Changing an antibody Fv against a bacterial head-tail adaptor protein

The target was a bacterial head-tail adaptor protein, with this sequence: MECQITLIHPGEKPEDDEKTVVFAEMNPVGRDEFQSAGVNGYKAECQFVIWAEEYDEQPELLAGNKRLTIYRTYGARPDGKIELYAAERVGNHGR

The starting binder was this antibody Fv: VH: QVQLQESGAEVMKPGASVKISCKATGYILKERAMEWMKQRPGGGLEYIGEIIPLLDETYYNEKFKGKATFTADTSSNTAYMQLSSLTSEDSAVYYCARRGVNGYYWGQGTTLTVSS VL: DIELTQSPATLSVTPGDSVSLSCRASQSIGLNLHWYQQKSHEPPRLLIKYASQLASGIPSRFSGSGSGTDFTLSINSVETEDFGMYFCGQESPRGITFGGGTKLEIK

Modelled complex:
């Protein structure tokens, strides 16, 4: 699914956030596609594929109204894109 | 800048356990997967597995299941790998590593020597 | 499981020589092969990503070629700082596989 997401370098305050809007392909992440030692993962895991040139190690992204943490990357792929694996943090995720 | 600082070299006896630390600076440990690698003298690198603190998940390469255990202390921004039931086959340099856009950020390595 | 086989195990050369190092994958991996340099008591350093893309800060005397199962790292006019170990590696979304390495040593 194609969408727009906002890559975020968080600042000390929300108004200091450094934001970059990019086009992304959004795909769900199934537990069966990625083997894990745990049996229960976060249900809000998503894969976003963007142009690698647009990614600057941002730790977070906004997709719709959801703020996600990028916990793994893969790439840049030979086609010039990078895969971002992101999930909602459950519990105390201070801003 | 991202930096990974590992604990110092260890000399251990067979049958013991050891815990190697990897302190992260320049990013929040909870937000990124941390990977661990083994390198025997004169040999290639082996992937041991990873911890994803955000998801409270670990993955171990089949060869290292039962040997290695990963934990993370998010308050001290430090990841740990425990190696149990040590044998001479465990003598190696161990690296923590984190992926970046331009390759891995690596710890400096922790030399483990297991001898009787 | 993917296996990476490097050859030769050791390559003895004089500074100024040009050399090629081989990495063979047990099955096709497309362009998904990276080359690393490792000097004594240091972690690996990325040289080439995706078979042929020179990593940031790496001298142009290093180059990579190949696809599928057969890959080559070339060093044009070896310098004294180039001696050490060289590994090929294949990343996946989770994990990495390394070859056994080639030692480049002074003759």
């Amino acid at each position: 699914m194609e969408c727009q997401i906002t890559l975020i370098h968080p600042g000390e305050k929300p108004e200091d956030d450094e934001k970059t809007v990019v086009f992304a392909e959004m795909n769900p992440v199934g537990r069966d596609e990625f083997q894990s030692a745990g049996v229960n993962g976060y249900k809000a895991e998503c894969q976003f594929v963007i142009w690698a040139e647009e990614y600057d190690e941002q730790p977070e992204l906004l997709a719709g109204n959801k703020r996600l943490t990028i916990y793994r990357t893969y790439g840049a792929r030979p086609d010039g894109k990078i895969e971002l694996y992101a999930a909602e943090r459950v519990g105390n995720h201070g801003r | 800048q991202v930096q990974l600082q590992e604990s110092g070299a260890e000399v251990m006896k067979p049958g013991a356990s050891v815990k190697i630390s990897c302190k992260a600076t320049g990013y929040i440990l909870k937000e990124r997967a941390m990977e661990w690698m083994k390198q025997r003298p004169g040999g290639g690198l082996e992937y041991i597995g990873e911890i994803i603190p955000l998801l409270d998940e670990t993955y171990y390469n089949e060869k290292f299941k039962g040997k290695a255990t990963f934990t993370a202390d998010t308050s001290s921004n430090t990841a740990y790998m425990q190696l149990s039931s040590l044998t001479s086959e465990d003598s190696a340099v161990y690296y923590c590593a984190r992926r970046g856009v331009n390759g891995y950020y690596w710890g400096q390595g922790t030399t483990l020597t297991v001898s009787s | 499981d993917i296996e990476l086989t490097q050859s030769p195990a050791t390559l003895s050369v004089t500074p100024g020589d040009s050399v090629s190092l081989s990495c063979r994958a047990s099955q096709s991996i497309g362009l998904n092969l990276h080359w690393y340099q490792q000097k004594s008591h240091e972690p690996p350093r990325l040289l080439i990503k995706y078979a042929s893309q020179l990593a940031s800060g790496i001298p142009s005397r290093f180059s990579g070629s190949g696809s599928g199962t057969d890959f080559t790292l070339s060093i044009n006019s070896v310098e004294t700082e180039d001696f050490g170990m060289y590994f090929c590696g294949q990343e996946s979304p989770r994990g990495i596989t390394f070859g056994g390495g080639t030692k480049l040593e002074i003759k």

The site centred on the target's strand from T69 to Y74. The VH domain lay against T69 and Y71, made a backbone hydrogen bond to Y71, and formed salt bridges with the target's R31, E57, R72 and R89. The VL domain covered the target's Y74 and the loop from A76 to P78.

Numbering runs sequentially along each chain, and binder residues carry the label VH or VL. Every structure and binding effect here was inferred by computation, not observed in an experiment. Each design was built on the best so far, the incumbent, and compared with it.

1. Predicted binding after VH V101N was about the same. This CDR-H3 valine had rested against the target's Y55 and E57. Asparagine gave up the nonpolar contact with Y55 but hydrogen-bonded to its backbone. Around the target's E57, VH Y105 gained a hydrogen bond while VH R32 lost its salt bridge. The gains and losses seemed to cancel, and the starting design stayed.

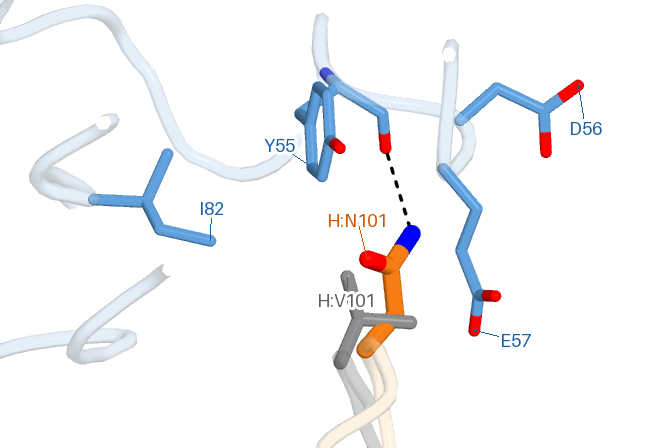
VH V101N near the target's Y55, D56 and E57, with the old side chain in gray, the new one in orange and target residues in blue. Throughout, dashed lines are the polar contacts of just the one model drawn; the description keeps to bonds found in a majority of the models.

2. In the VH R32K variant, predicted recognition of the target was intact. The CDR-H1 arginine had made polar contacts with the target's Y55, E57, Q58 and I70. Lysine kept only the bond to the I70 backbone, along with the packing against Y71. That suggested a long side chain reaching this strand mattered more than the full polar network. Arginine was retained.

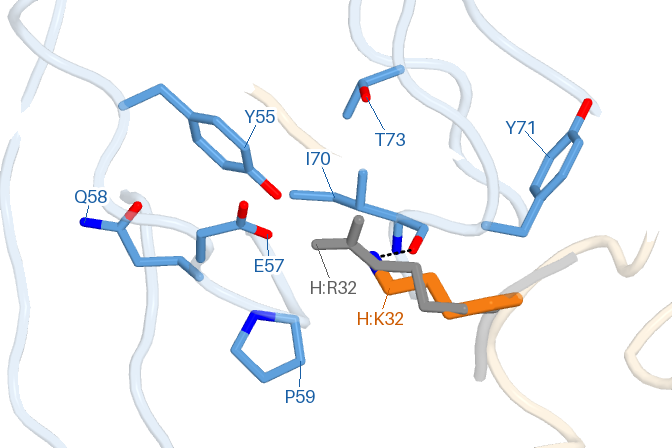
VH R32K with the target's Y55, E57, Q58, I70 and Y71.

3. The computed outcome of VH E31D/VL S92M was a gain in binding. In CDR-H1, the shorter aspartate kept the salt bridge to the target's R89 and the contact with T69, but no longer sat close to the like-charged E60. In CDR-L3, methionine only grazed the target's Y74, as serine had. Relief of repulsion was a plausible reason, though neither change was tested alone. Both entered the incumbent.

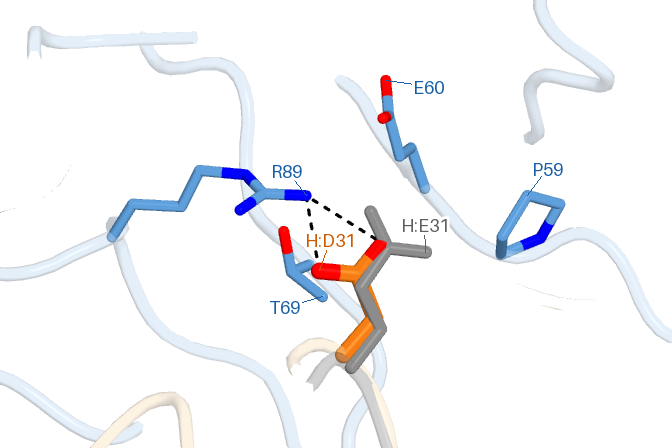
VH E31D with the target's P59, E60, T69 and R89.

4. For modelled binding, VL E91L was severely detrimental. This CDR-L3 residue had hydrogen-bonded through its backbone to the target's Y74, whereas leucine scarcely reached that tyrosine. VH R99 also lost its bond to the target's T73 backbone. The glutamate may have helped organize the neighbouring loops, but the contacts alone did not explain so large a loss. The change was dropped.

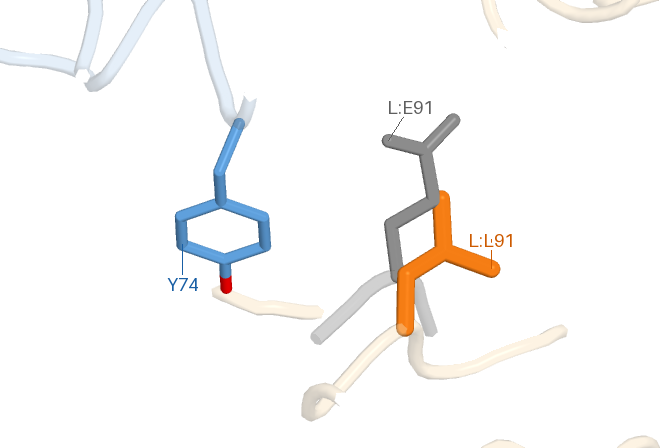
VL E91L beside the target's Y74.

5. What VH L55Y did, basically, was reduce predicted binding. The CDR-H2 leucine had nestled against the target's E45 and Y71, and tyrosine lay against K43 and A87 instead. A rigid ring apparently fitted this spot less well than a compact aliphatic group, so leucine stayed.

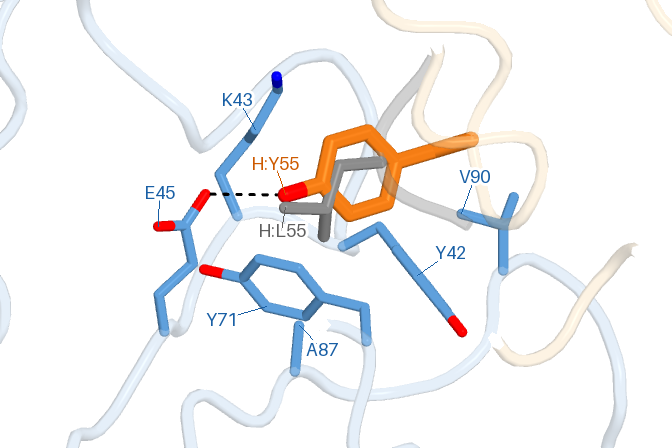
VH L55Y among the target's K43, E45, Y71 and A87.

6. Next came VH R99Y, a predicted regression from the incumbent. The CDR-H3 arginine had hydrogen-bonded to the backbone of the target's T73. Tyrosine lay against T73 and Y74 but made no such bond. Arginine is a good donor to a backbone carbonyl, and the added packing seemed a poor substitute.

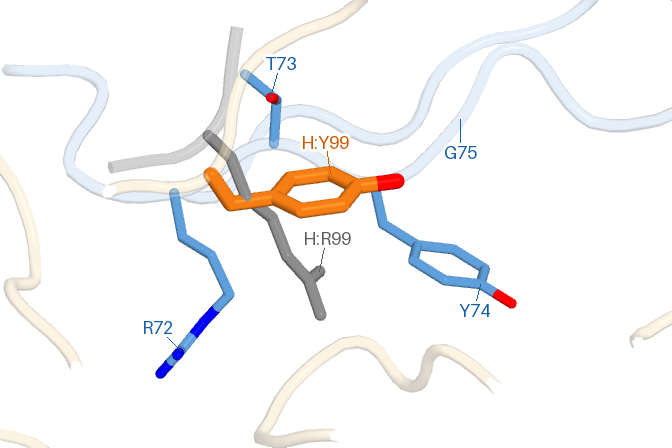
VH R99Y with the target's R72, T73 and Y74.

7. Modelled binding after VL L31N was weaker. Both the CDR-L1 leucine and its replacement touched the target's P78, so no lost contact explained the result. Proline presents a nonpolar ring, however, which probably suited leucine better than an amide that prefers water or a hydrogen-bonding partner. Leucine was kept.

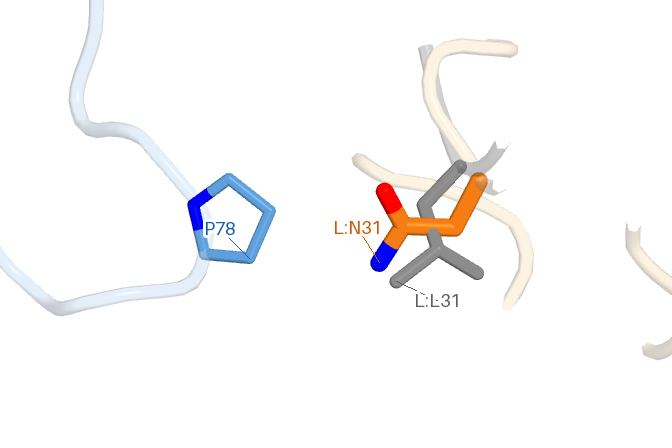
VL L31N beside the target's P78.

8. In the VH R99L variant, computed recognition was poorer. Leucine lost the hydrogen bond to the target's T73 backbone and made only glancing contact with that residue. With both an aromatic and an aliphatic replacement now faring worse, the position appeared to favor arginine's long reach and charged, hydrogen-donating tip.

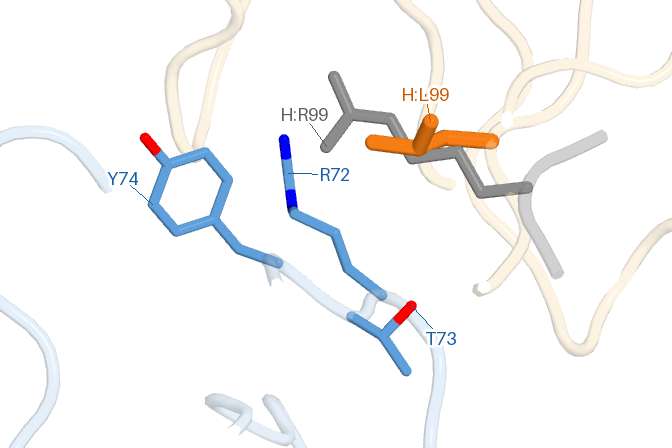
VH R99L with the target's R72, T73 and Y74.

9. The predicted outcome of VH I52L/VL R94L was a loss of binding. In CDR-H2, leucine met the target's Y71 as isoleucine had. In CDR-L3, removing arginine took a positive charge away from the target's R72, but the new leucine only brushed E33, F34 and R72. VH R99 also lost its bond to the target's T73. Easing a repulsion was evidently not enough, and the cost could not be assigned to either change. Both were discarded.

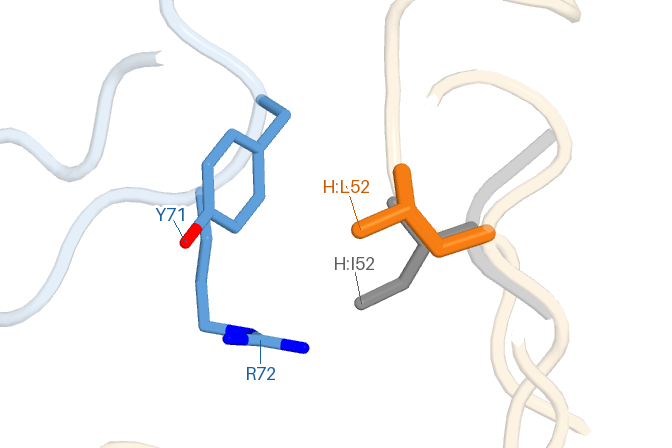
VH I52L with the target's Y71 and R72.

10. For modelled binding, VH D31I/VL Y50W was roughly neutral. Isoleucine traded the salt bridge with the target's R89 for nonpolar contact with P59. In CDR-L2, tryptophan still covered the target's A76 to P78, and added contact with Y74 and a bond to the A76 backbone. Elsewhere, VH L54 slipped off the target's Y71 and R89, and VH R99 lost its bond to T73. The added surface may have offset these losses, and the incumbent stood.

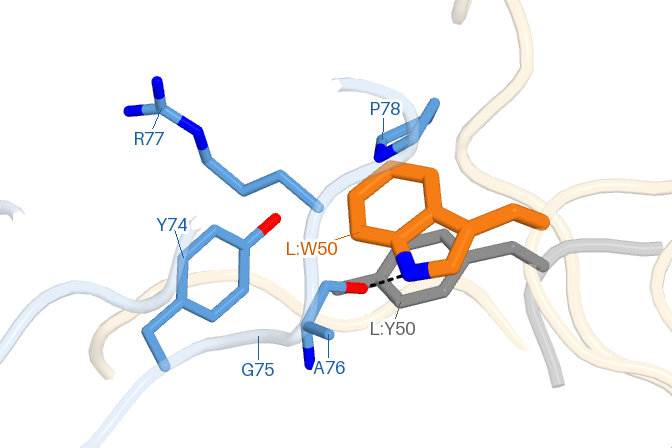
VL Y50W along the target's Y74, A76, R77 and P78.

11. What VH V101K did was boost predicted binding. Lysine preserved valine's contacts with the target's Y55 and E57, including the main-chain bond to E57, and added hydrogen bonds to the backbones of A52 and Y55. Asparagine had exchanged packing for a hydrogen bond, whereas lysine, with its hydrocarbon stem and amino tip, supplied both. That probably explained the gain, and this design became the incumbent.

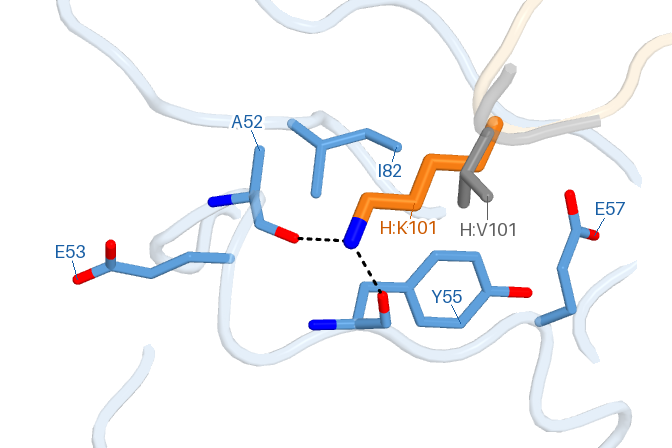
VH V101K with the target's A52, E53, Y55 and E57.

12. VH L55F/K101M was, by prediction, a step back from the incumbent. Phenylalanine kept contact with the target's Y71 and reached A87, but the position lost a main-chain bond to K43. Methionine lay against the target's Y55 and E57 as lysine had, yet had no amino group to bond to the A52 and Y55 backbones. Either change could have contributed, and neither was kept.

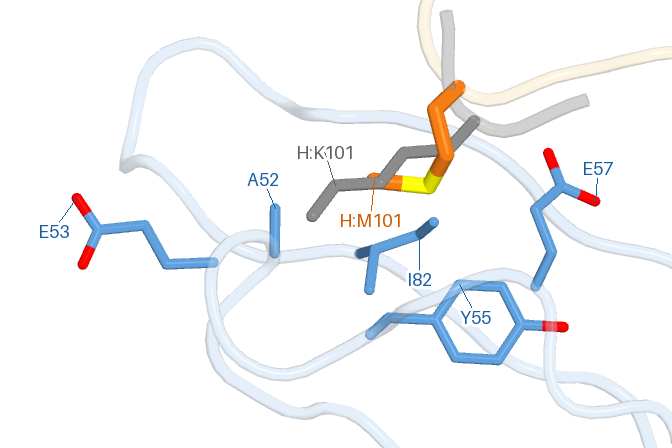
VH K101M with the target's A52, E53, Y55 and E57.

13. Computed binding after VH L54Y/VL N32P was weaker. The CDR-H2 tyrosine left the target's Y71 and gained hydrogen bonds to the backbone from E88 to V90. In CDR-L1, proline still touched the target's Y74 but could not supply asparagine's hydrogen bond to it. The new bonds seemed not to repay what was lost at the target's central tyrosines, although the changes were not separated. The incumbent held.

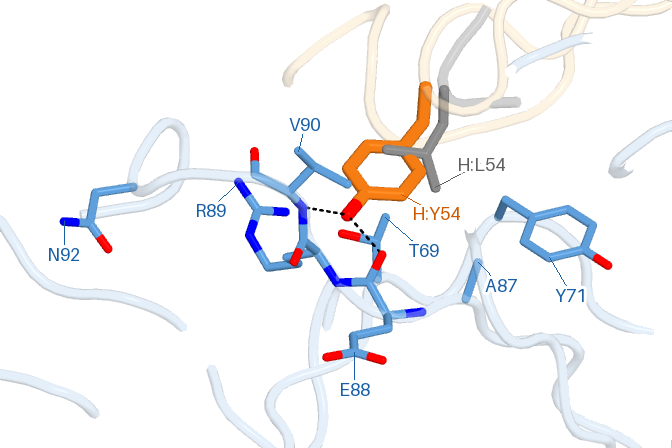
VH L54Y with the target's T69, Y71, E88, R89 and V90.

14. In the VL Y50T variant, predicted recognition was better. Tyrosine had spread across the target's A76, R77 and P78 and bonded to the A76 backbone, while threonine touched only P78. VL E91 also lost its backbone bond to the target's Y74, so that bond was evidently dispensable. The contacts did not explain the improvement, but they showed that this loop needed no large aromatic partner. Threonine was carried forward.

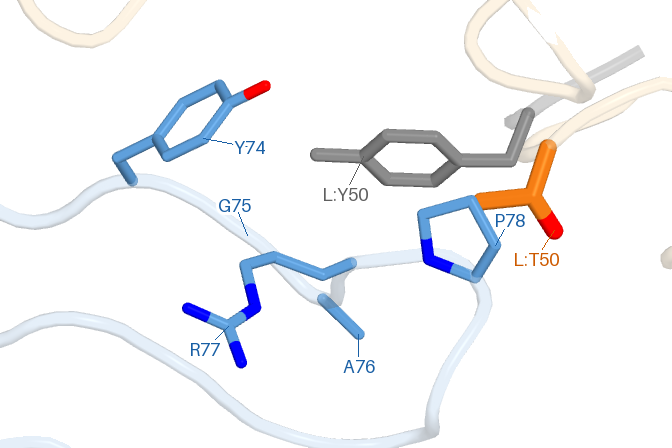
VL Y50T along the target's Y74, A76, R77 and P78.

15. The modelled outcome of VH E50V/Y105N was a large loss of binding. Valine abolished the CDR-H2 salt bridge with the target's R72 and touched F34 instead, while nearby VH residues made new backbone bonds to the target's Q35 and A37. In CDR-H3, tyrosine had only skimmed the target's E57, and asparagine made no lasting contact. The missing salt bridge was the likelier cause, though the pairing left that unproven. Both changes were rejected.

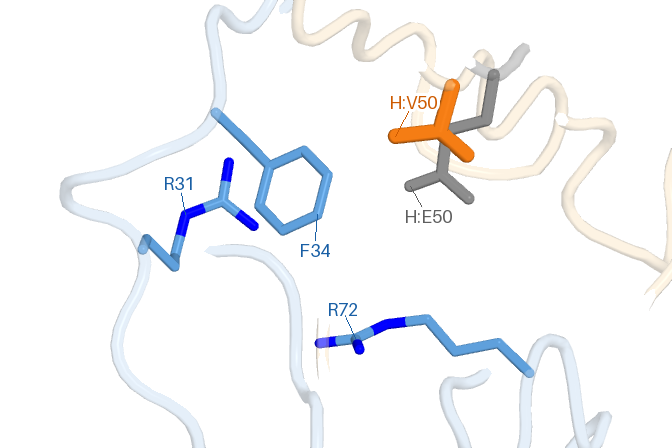
VH E50V with the target's R31, F34 and R72.

16. For predicted binding, VH L54D was detrimental. Leucine had covered the target's T69 and Y71. Aspartate lost that packing and made only a main-chain bond to the target's K43, while VH L55 picked up K43 and A87. Like tyrosine earlier, aspartate failed to stay on the target's Y71, suggesting that this patch preferred a medium-sized hydrophobic group. Leucine remained.

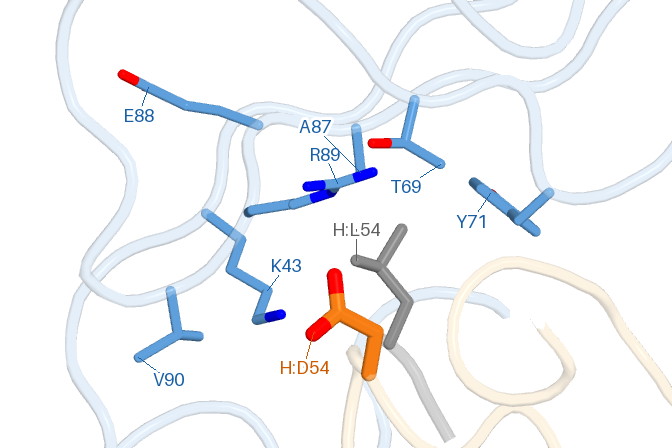
VH L54D with the target's K43, T69, Y71 and A87.

17. What VH K101Y did was lower computed binding. Tyrosine maintained the contacts with the target's E57 but lost both the packing against Y55 and the bond to its backbone. Valine and asparagine had each offered one of those interactions, and lysine both. Tyrosine offered neither, which plausibly accounted for the decline, and lysine stayed.

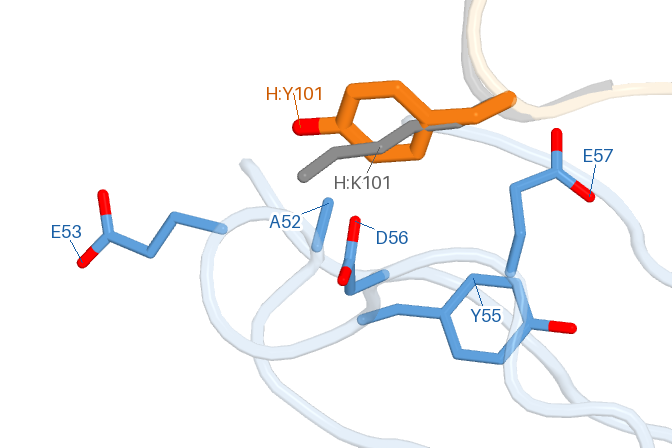
VH K101Y with the target's A52, Y55, D56 and E57.

18. VH R32N was a predicted regression from the incumbent. By this stage, arginine's steady contact was its packing against the target's Y71, and the shorter asparagine hardly reached I70 or Y71. VH Y105 gained a hydrogen bond to the target's E57 without making up the difference. Since lysine had been tolerated, length, perhaps together with positive charge, seemed to be what this position needed.

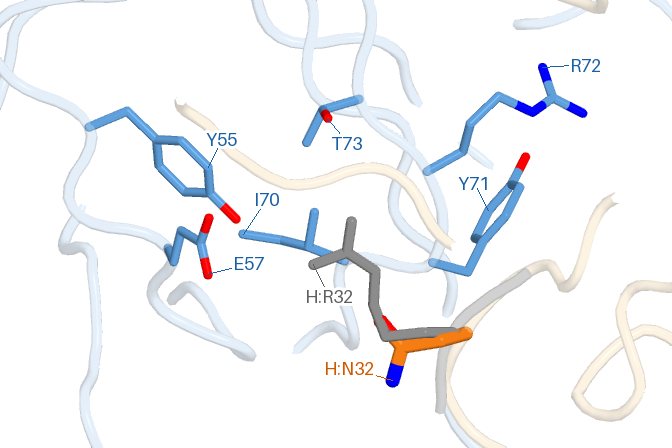
VH R32N with the target's Y55, E57, I70 and Y71.

The best design overall was design 14, which carried VH E31D/V101K and VL Y50T/S92M. It was predicted to bind far better than the starting Fv, with a confidently modelled interface.

Its sequence was: VH: QVQLQESGAEVMKPGASVKISCKATGYILKDRAMEWMKQRPGGGLEYIGEIIPLLDETYYNEKFKGKATFTADTSSNTAYMQLSSLTSEDSAVYYCARRGKNGYYWGQGTTLTVSS VL: DIELTQSPATLSVTPGDSVSLSCRASQSIGLNLHWYQQKSHEPPRLLIKTASQLASGIPSRFSGSGSGTDFTLSINSVETEDFGMYFCGQEMPRGITFGGGTKLEIK

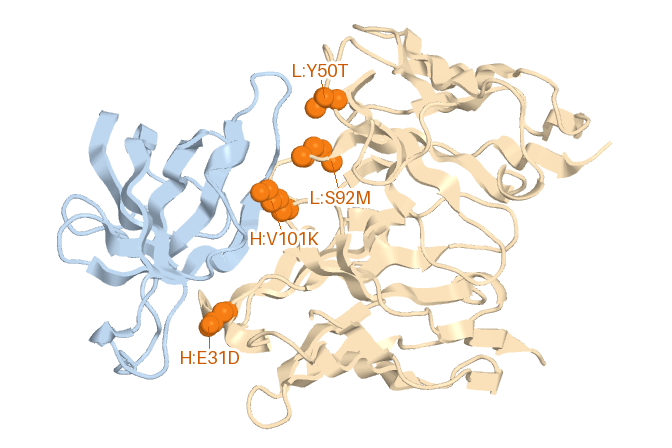
The whole final complex, with the target in pale blue, the binder in pale orange and the side chains that differ from the start as orange spheres.

So what did this target want? The predictions favored close cover of its T69 and Y71, with aliphatic residues at VH 52, 54 and 55, a long basic side chain at VH 32, and the backbone of VH A33 paired with the strand. They also favored long hydrogen-bond donors aimed at target backbone: arginine at VH 99 for T73, and lysine at VH 101, which both touched and bonded to Y55.

Among the acidic residues, the predictions supported glutamate at VH 50 opposite the target's R72 and aspartate at VH 31 opposite R89, though neither was tested alone. On the light chain, they favored glutamate at VL 91 near the target's Y74, with asparagine retained at VL 32. Against the target's P78, they preferred leucine at VL 31 and the small threonine at VL 50.

The predictions argued against tyrosine at VH 55, 99 or 101, against short polar side chains at VH 32, VH 54 or VL 31, and against leucine at VH 99 or, especially, VL 91. Extra contacts alone did not improve predicted binding when they came at the expense of those along the target's central strand.